# Nanobody variants against an antibiotic biosynthesis monooxygenase

The target is an antibiotic biosynthesis monooxygenase from the Rhizobium/Agrobacterium group. The site addressed by the nanobody (VHH) binder spans a helical surface, the neighbouring strands and their adjoining loops. All structures and binding effects described here are computed, and none has been measured.

Target sequence: MLKVIAQDFIRPEAVEIVMPLYRELVEKTKQEKLCIAYDLFVDQKDPGHFIFVEEWPDRAALDAHCATEHFTRLVPLINQHQWQEGSFILMDGFDPAT

Starting nanobody: QWQLVESGGGLVQAGGSLRLSCTASGFTVSTNIMGWYRQTAGNEREWVALITSVAKINYADSVKGRFTISRDNAKNTVYLQMNSLKPEDTAVYYCATMYNGYHGIFSWGQGTPVTVSS

In silico complex, binder last:
């Protein structure tokens, strides 16, 4: 099980342009057979700061997601409007018993 | 500092071949998704090919059967072999990594121009 946080930093004046691209990305990603969770949030203090919280079975499923038609088309279109490079964090679960 | 440096572009006759190279520094190509994109003047960048960390490969329909992506892990380099080139393939070609900026492709080199004359 693989948990991911990803962040995009979009110029505020471009938010209306990218919203339909994000909508399609989320809708099509949730249709992927291996997608466990794919949720998009917006920072309350920065309307151009988009945050994905994702869950995939393993690294191969995440790689397959990045090879899809919707990812390879939509992500570069969104990125043309970034003011800062995005980031992502691949995370392990924290188990307080270990 | 991590970087991507593209090379191998140039002028070629239709039907000809070119091999593009993309050498990475500061990160490892074999543990990242690497891709090629291209851009003509006044248009958005268009996806061409990718290779995943598990060596799964995918191509845009417009280049399938003519272009081949590969990598040399010892040289930390990704290649795009372009055969049967058409004037429509004329563009600036960019190498990209997708994990460093997972939702943003922002590790673009300077690009390498390819011109295919008829």
């Amino acid at each position: 099980m693989l948990k991911v946080i990803a962040q995009d930093f979009i110029r505020p004046e471009a938010v209306e342009i990218v919203m339909p691209l994000y909508r399609e990305l989320v809708e099509k990603t949730k249709q992927e057979k291996l997608c466990i969770a794919y949720d998009l949030f917006v920072d309350q203090k920065d309307p151009g700061h988009f945050i994905f919280v994702e869950e995939w079975p393993d690294r191969a499923a995440l790689d397959a997601h990045c090879a899809t038609e919707h990812f390879t088309r939509l992500v570069p279109l969104i990125n043309q409007h970034q003011w800062q490079e995005g980031s992502f964090i691949l995370m392990d679960g924290f188990d307080p018993a270990t | 500092q991590w970087q991507l440096v593209e090379s191998g572009g140039g002028l070629v006759q239709a039907g000809g071949s070119l091999r593009l190279s993309c050498t990475a520094s500061g990160f490892t190509v074999s543990t990242n998704i690497m891709g090629w994109y291209r851009q003509t003047a006044g248009n958005e960048r268009e996806w061409v090919a990718l290779i995943t960390s598990v060596a799964k490969i995918n191509y845009a329909d417009s280049v399938k059967g003519r272009f081949t992506i590969s990598r040399d892990n010892a040289k930390n380099t990704v290649y795009l072999q372009m055969n049967s080139l058409k004037p429509e393939d004329t563009a600036v070609y960019y190498c990209a990594t997708m994990y460093n900026g997972y939702h943003g492709i922002f590790s673009w080199g300077q690009g390498t121009p390819v011109t295919v004359s008829s």

Residues are numbered sequentially along each chain, without an antibody scheme. Each round makes substitutions in the binder and compares the variant with the parent sequence, the best design up to that point. Substitutions carry forward only where stated.

## The CDR loops around target Asp63 and Asn79

Round 1 makes V54K in CDR2, where valine grazes target Asp63. The substitution is predicted to weaken binding. No reliable pose emerges, so the contacts cannot show why a lysine fares poorly despite the nearby acid.

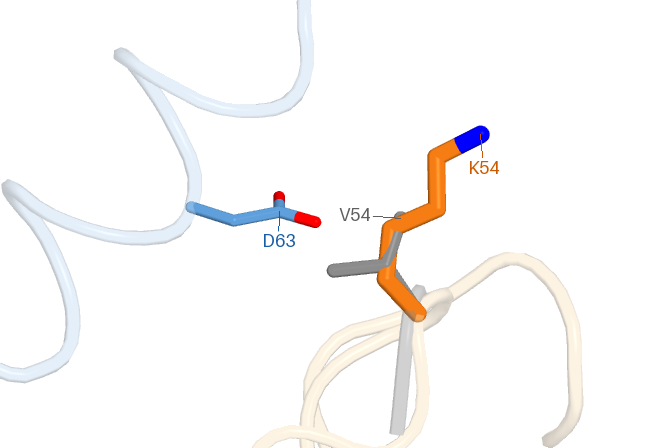
V54K on the parent pose beside target Asp63, with the old side chain gray, the new one orange and target residues blue. Here and below, any dashes link polar atoms that lie close in one sampled model; a bond that most other predictions lack is treated as absent in the text.

Round 2 combines M98E, H103L and G104D in CDR3. Met98 lightly contacts target Cys66 and Phe71, His103 brushes target Asp8, Phe71, Val75 and Asn79, and the Gly104 backbone hydrogen-bonds to that asparagine. By the model, the variant is less likely to bind. Its placement is uncertain, but partly burying two new carboxylates could be costly.

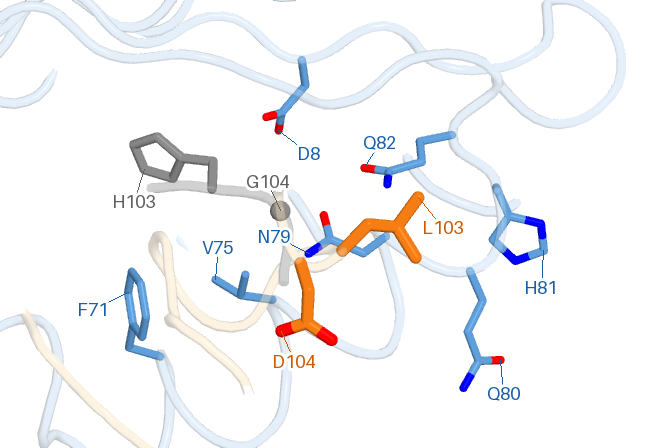
H103L and G104D on the parent pose, with target Asp8, Phe71, Val75 and Asn79.

Round 3 introduces I33D, T52V and I105T. Ile33 in CDR1 rests against target Asp63 and Cys66, Thr52 also meets target Asp63, and Ile105 just reaches target Val75. The set is predicted to be harmful, and no dependable complex results. Repulsion between the new aspartate and target Asp63 is one possible cause.

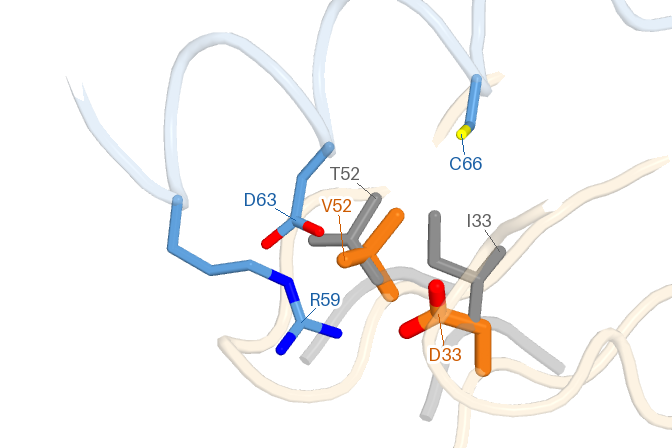
I33D and T52V with target Arg59, Asp63 and Cys66.

In round 4, G101M adds a side chain where glycine skims target Ser87 and Phe88. It is predicted to be harmless but brings no gain, and the parent sequence stays. Methionine makes only marginal contact with target Phe88, which suggests that its extra surface goes largely unused.

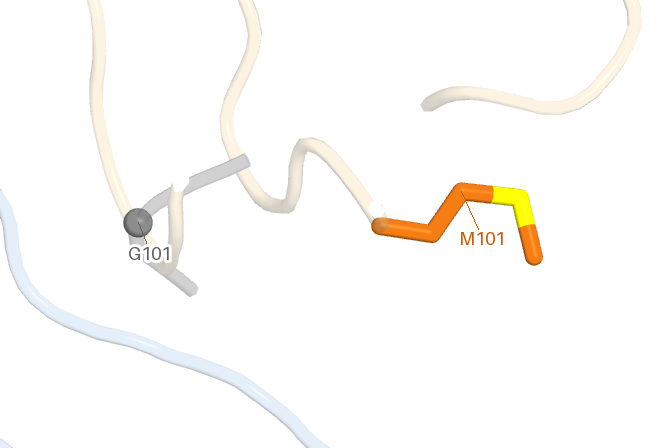
G101M, with the parent laid onto the new pose and no target residue close enough to draw.

Round 5 alters CDR2 with L50V, T52R and V54S. Leu50 lies against target Ala67, while Thr52 and, more faintly, Val54 contact target Asp63. This variant is expected to be a weaker binder. It cannot be placed with confidence; the arginine may be too large, or the shorter valine may give up packing.

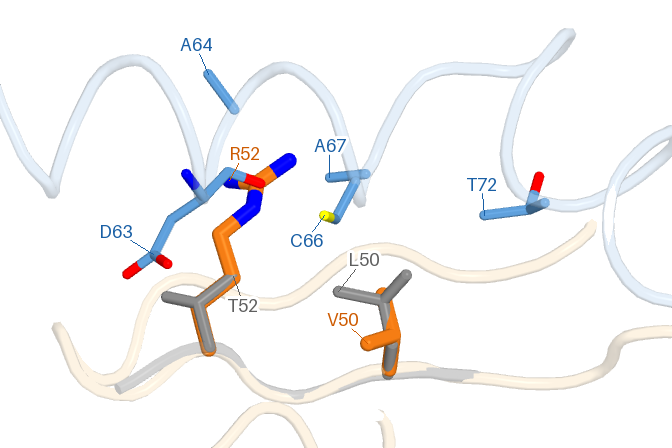
T52R and L50V on the parent pose, with target Asp63, Cys66, Ala67 and Thr72.

Round 6 tests K56R, Y99K and H103Y. Lys56 has no consistent partner, and His103 retains its faint contacts. Tyr99 hydrogen-bonds to target Arg59 and Asp63 and lies against target Arg59, Leu62 and Phe88. Together the substitutions are predicted to weaken binding, leaving the pose unresolved. Lysine probably cannot reproduce the tyrosine's mix of aromatic packing and hydrogen bonding, although its effect is not isolated.

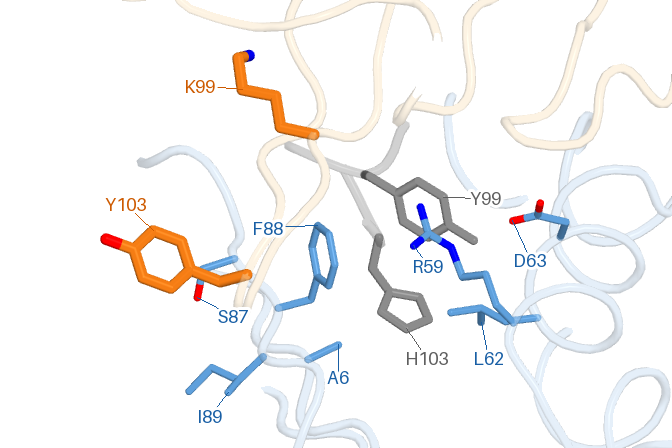
H103Y and Y99K on the parent pose, with target Ala6, Arg59, Leu62, Asp63 and Phe88.

Round 7 makes T52N alone, replacing the threonine that sits against target Asp63. The model rates the variant less likely to bind and offers no firm pose. Because asparagine is also polar, the result hints that threonine's compact, branched shape matters here.

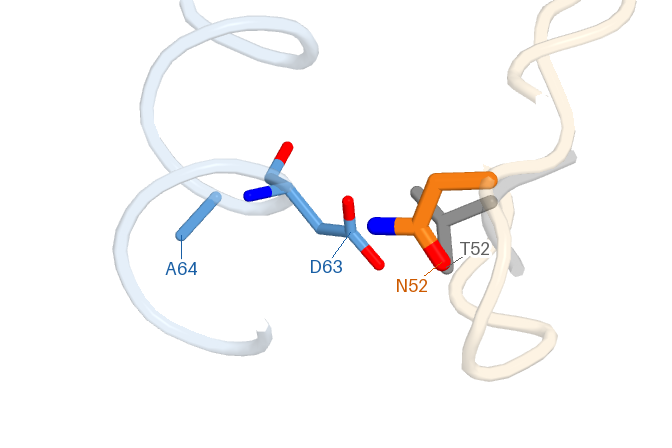
T52N on the parent pose, beside target Asp63 and Ala64.

Round 8 brings together S53D, H103R and G104M. Ser53 hydrogen-bonds to target Asp63, the Gly104 backbone bonds to target Asn79, and His103 sits loosely near target Asp8 and Phe71. The combination is predicted to be harmful. With no trustworthy pose, the likely explanations remain untested: an acid facing target Asp63, or crowding where glycine stood.

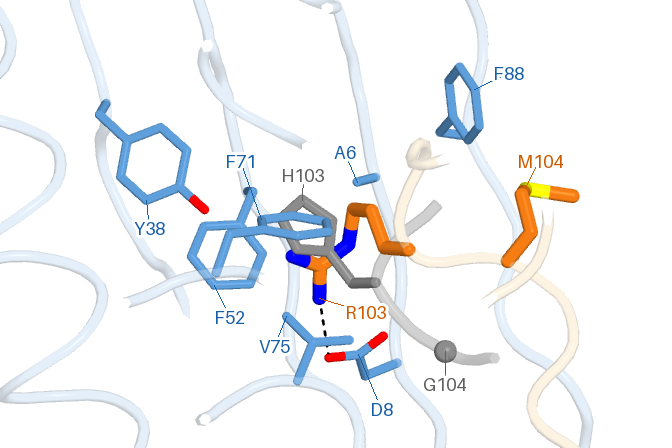
H103R and G104M with target Ala6, Asp8, Tyr38, Phe52, Phe71 and Val75.

## CDR3 at the target strands and the Glu85 loop

Round 9 makes F106A in CDR3, where the phenyl ring only brushes target Gln82 and Glu85. The substitution is predicted to strengthen binding greatly, and the variant becomes the parent sequence.

Ala106 itself scarcely contacts target Glu85, but the nanobody shifts. Binder Ile33 gains packing with target Phe71, and framework Tyr37 and Trp47 gain it with target Gln80 and Pro76, respectively. Binder Ile33, Glu44 and Trp47 lose their respective contacts with target Asp63, Leu77 and Thr72. The bulky ring plausibly obstructs a better seating, so removing a side chain can matter well beyond its own contacts.

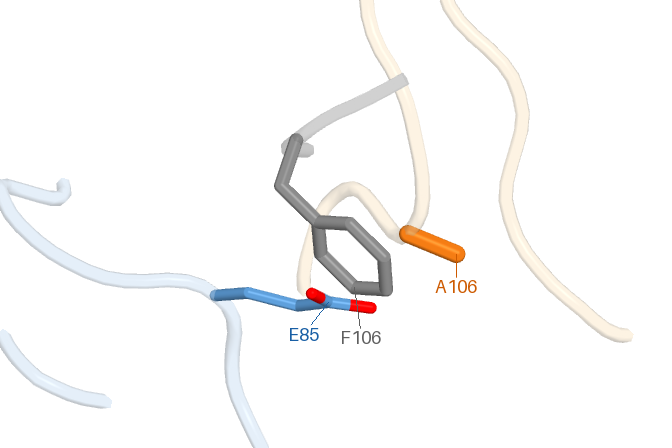
F106A beside target Glu85, with the parent laid onto the new pose.

Round 10 applies I33F, H103I and A106R. In the shifted pose, Ile33 contacts target Cys66 and Phe71, and Ala106 grazes target Glu85. His103 nestles against target Ala6, Tyr38 and Phe52, hydrogen-bonding to target Tyr38 and Glu54 and, through its backbone, Asn79. The variant is expected to be a stronger binder, and all three substitutions carry forward.

Phe33 rests on target Cys66, Ile103 lies along target Glu85, Gly86 and Phe88, and Arg106 leans on target Glu85. Binder Trp47 and Asn58 also pick up target Arg73. Added packing may offset the lost histidine bonds, but no single substitution can be credited.

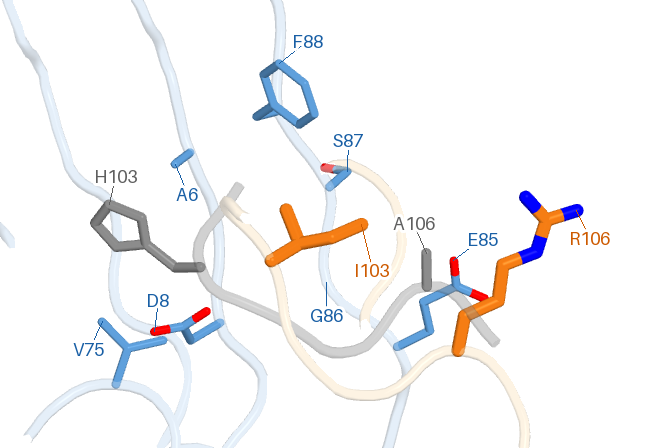
H103I and A106R with target Ala6, Asp8, Glu85, Gly86 and Phe88.

Round 11 changes CDR3 with N100V, Y102F and I103L. All three original residues contact target Phe88; Tyr102 also meets target Leu62 and Cys66, and Ile103 meets target Glu85 and Gly86. Binding is predicted to weaken. Val100 and Phe102 keep target Phe88, but Phe102 trades its other partners for target Phe71, and Leu103 moves to target Val75. The more hydrophobic loop appears to fit less closely along the target's Glu85 to Phe88 stretch.

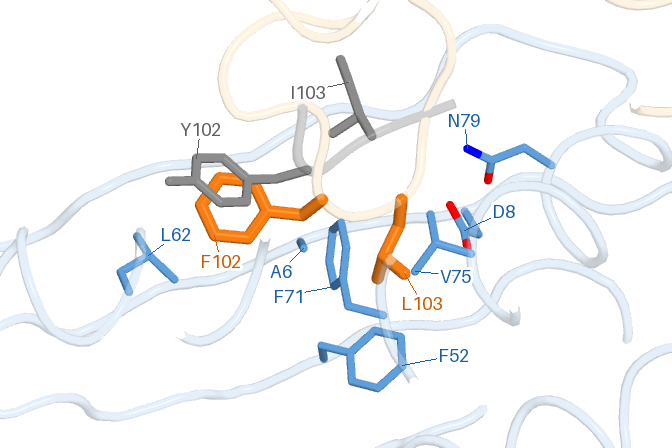
Y102F and I103L with target Ala6, Phe52, Leu62, Phe71 and Val75.

Round 12 comprises F33Y, V54L and R106N. Phe33 sits on target Cys66, Val54 skims target Ala67, and Arg106 lies against target Glu85. By the model, this variant is far less likely to bind.

New hydrogen bonds nevertheless join Tyr33 to the backbone of target Cys66 and Asn106 to target Gln82, and binder Glu44 gains packing with target Arg11. Leu54 finds no steady partner, while binder Trp47 loses target Arg73 and binder Leu50 loses target Pro76. The polar gains may not repay the packing lost along the helix.

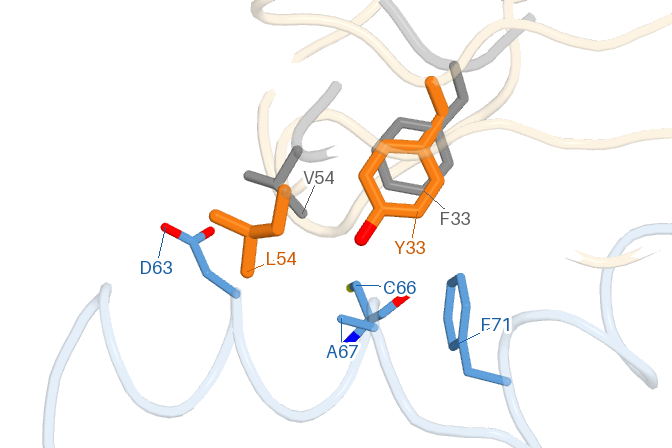
F33Y and V54L with target Asp63, Cys66, Ala67 and Phe71.

## The helical face and the adjoining CDR3 contacts

Round 13 makes L50G, G104Y and R106Y. Leu50 presses against target Thr72 and Pro76, Gly104 lightly contacts target Asn79, Gln82 and Gly86, and Arg106 meets target Glu85. The set is predicted to be very harmful, with no credible pose. Glycine removes a side chain from the helical contact, and the two new rings may crowd CDR3, consistent with the effect of removing Phe106.

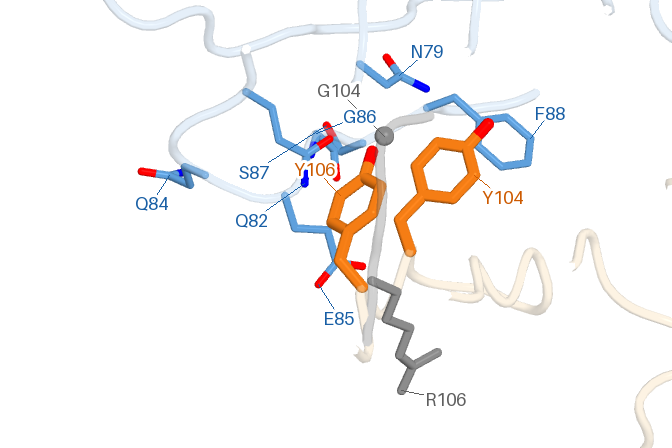
G104Y and R106Y on the parent pose, with target Asn79, Gln82, Glu85 and Gly86.

Round 14 introduces N58Y, N100R and I103H. Asn58 hydrogen-bonds to target Thr72 and the backbone of target Glu69, and lies against target Thr72 and Arg73. Asn100 contacts target Phe88, as does Ile103, which also meets target Glu85 and Gly86. A much weaker binder is expected. The complex is unresolved, so disruption of Asn58's compact polar contacts is only a candidate explanation.

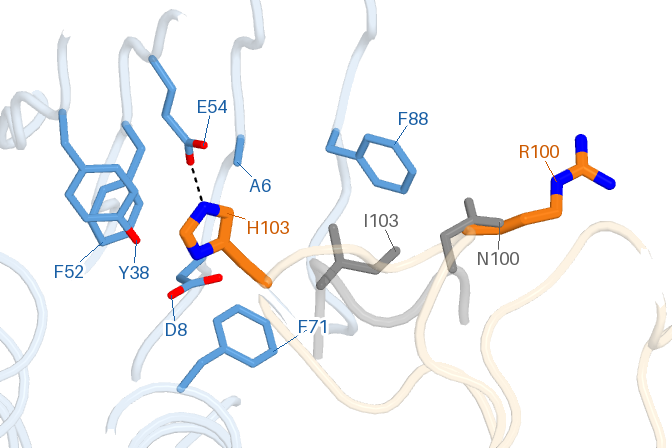
I103H and N100R with target Ala6, Asp8, Phe52, Glu54 and Phe88.

Round 15 tests G101L, I103S and I105S. Gly101 grazes target Phe71, and Ile103 covers target Glu85, Gly86 and Phe88. Ile105 rests against target Asn79 and Gln82, with a backbone hydrogen bond to the latter. The substitutions are predicted to weaken binding sharply.

The pose shifts, placing Leu101 against target Cys66, Phe71 and Pro76. Ser103 makes backbone hydrogen bonds to target Gln82 and Gly86, and Ser105 contacts target Glu85. Binder Phe33 and Thr52 gain contacts around target Asp63. However, binder Tyr37 loses target Gln80, and binder Glu44 loses its salt bridge to target Arg11 and hydrogen bond to target His81. Losing these framework contacts and both isoleucines probably outweighs the additions.

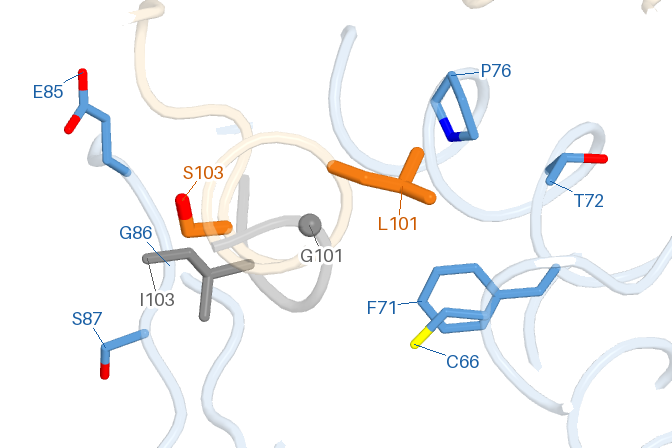
I103S and G101L with target Cys66, Phe71, Pro76, Glu85 and Gly86.

Round 16 combines F33L, K56T and I105H. Phe33 contacts target Cys66, Lys56 now lies against target Ala67, and Ile105 engages target Asn79 and Gln82. The model finds the variant far less likely to bind and cannot place it reliably. Three separate packing contacts change at once, and any of them could be responsible.

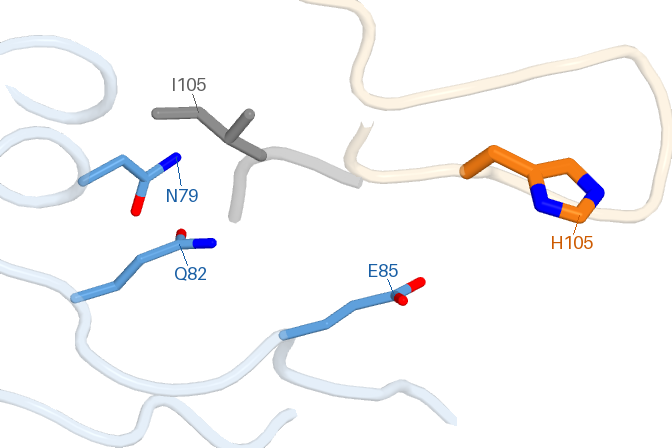
I105H on the parent pose, with target Asn79, Gln82 and Glu85.

Round 17 makes V54S, I103H and R106A. Val54 just reaches target Ala67, Ile103 lies along target Glu85, Gly86 and Phe88, and Arg106 contacts target Glu85. The combination is predicted to be helpful and gives the new parent sequence.

Ser54 and Ala106 make only light contacts. His103 settles against target Ala6, Asp8 and Phe52 and hydrogen-bonds to the aspartate. Binder Gly104 regains its backbone bond to target Asn79, while binder Glu44 and Trp47 gain packing with target Arg11 and Gln80, respectively. A polar ring seems suited to this partly hydrophobic, partly acidic strand surface. Yet I103H also appears in round 14, so its companions evidently matter.

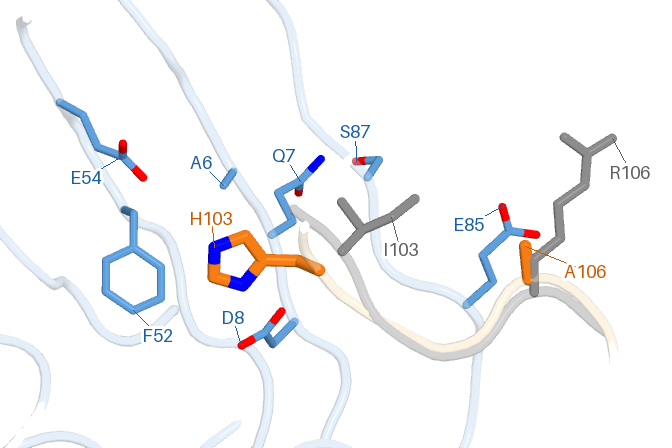
I103H and R106A with target Ala6, Asp8, Phe52, Glu54 and Glu85.

In round 18, N58H replaces the asparagine that hydrogen-bonds to target Thr72 and lies against target Thr72 and Arg73. This single substitution is predicted to weaken binding greatly. His58 keeps its interactions with target Thr72 but loses target Arg73. Binder Trp47 also loses packing with target Arg73 and Gln80, and binder Leu50 with target Pro76. The larger ring may prise its neighbours away from the helix, which would also fit N58Y in round 14.

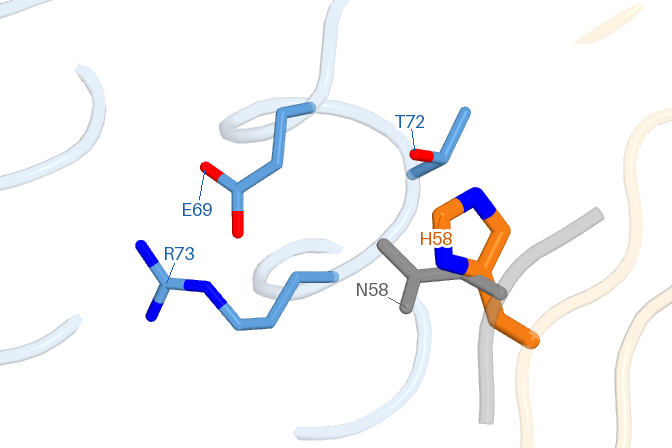
N58H with target Glu69, Thr72 and Arg73.

Round 19 applies T52N, S54G and I105L. Thr52 brushes target Cys66 and Thr72, Ser54 grazes target Ala67, and Ile105 holds its contacts with target Asn79 and Gln82. The variant is expected to be a much weaker binder, and no reliable pose is available to explain why. T52N is a suspect given round 7, although the pose has since changed and the other substitutions may contribute.

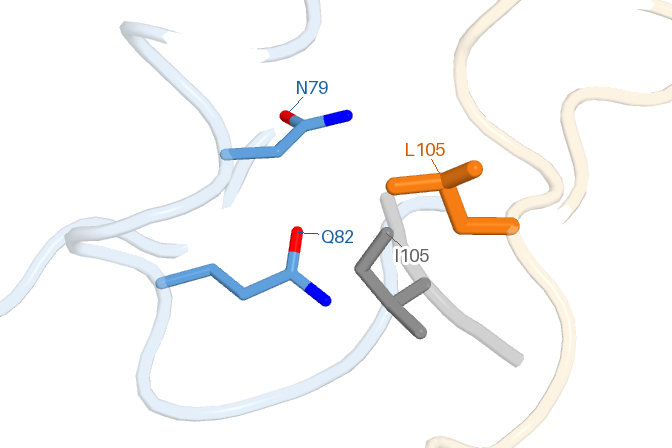
I105L with target Asn79 and Gln82.

## The interface as a whole

The best design of the series is the round 17 variant, which differs from the start by I33F, V54S and F106A. It is expected to be a far stronger binder than the starting nanobody, and its interface is modelled with confidence.

Final nanobody: QWQLVESGGGLVQAGGSLRLSCTASGFTVSTNFMGWYRQTAGNEREWVALITSSAKINYADSVKGRFTISRDNAKNTVYLQMNSLKPEDTAVYYCATMYNGYHGIASWGQGTPVTVSS

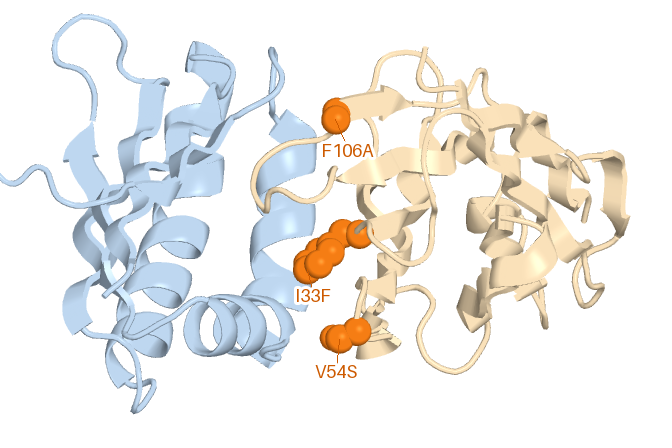
The whole final complex, with the target pale blue, the binder pale orange and the side chains that differ from the start as orange spheres.

The predictions favor a binder that covers the target helices with both framework and CDR residues. Aromatic Trp47 spans target Arg73, Pro76, Leu77 and Gln80, while Tyr37 contacts target Gln80 and bonds to the backbone of target Pro76. Aliphatic Leu50 meets target Thr72 and Pro76, and the small amide of Asn58 fits against target Thr72 and Arg73. Around these, acidic Glu44 pairs with target Arg11 and His81, Phe33 covers target Cys66 and Phe71, and Lys56 rests on target Ala67. Binder positions 37, 44 and 47 are never varied, so their importance is inferred from contacts alone.

In CDR3, the favored arrangement puts Tyr102 against target Leu62 and Phe88, and a hydrogen-bonding histidine at 103 beside target Asp8, although isoleucine is also accommodated. Gly104 offers its backbone to target Asn79, and branched Ile105 lies against target Asn79 and Gln82. The clearest single predicted gain comes from alanine in place of phenylalanine at 106.

The predictions argue against rings at binder positions 58 and 106 and against asparagine at 52. Less certainly, because the evidence comes from combined substitutions, they disfavor acids facing target Asp63 and replacement of binder Leu50, Gly104 or Ile105. Extra hydrogen bonds are unlikely to raise predicted affinity when they come at the cost of packing along the helical face.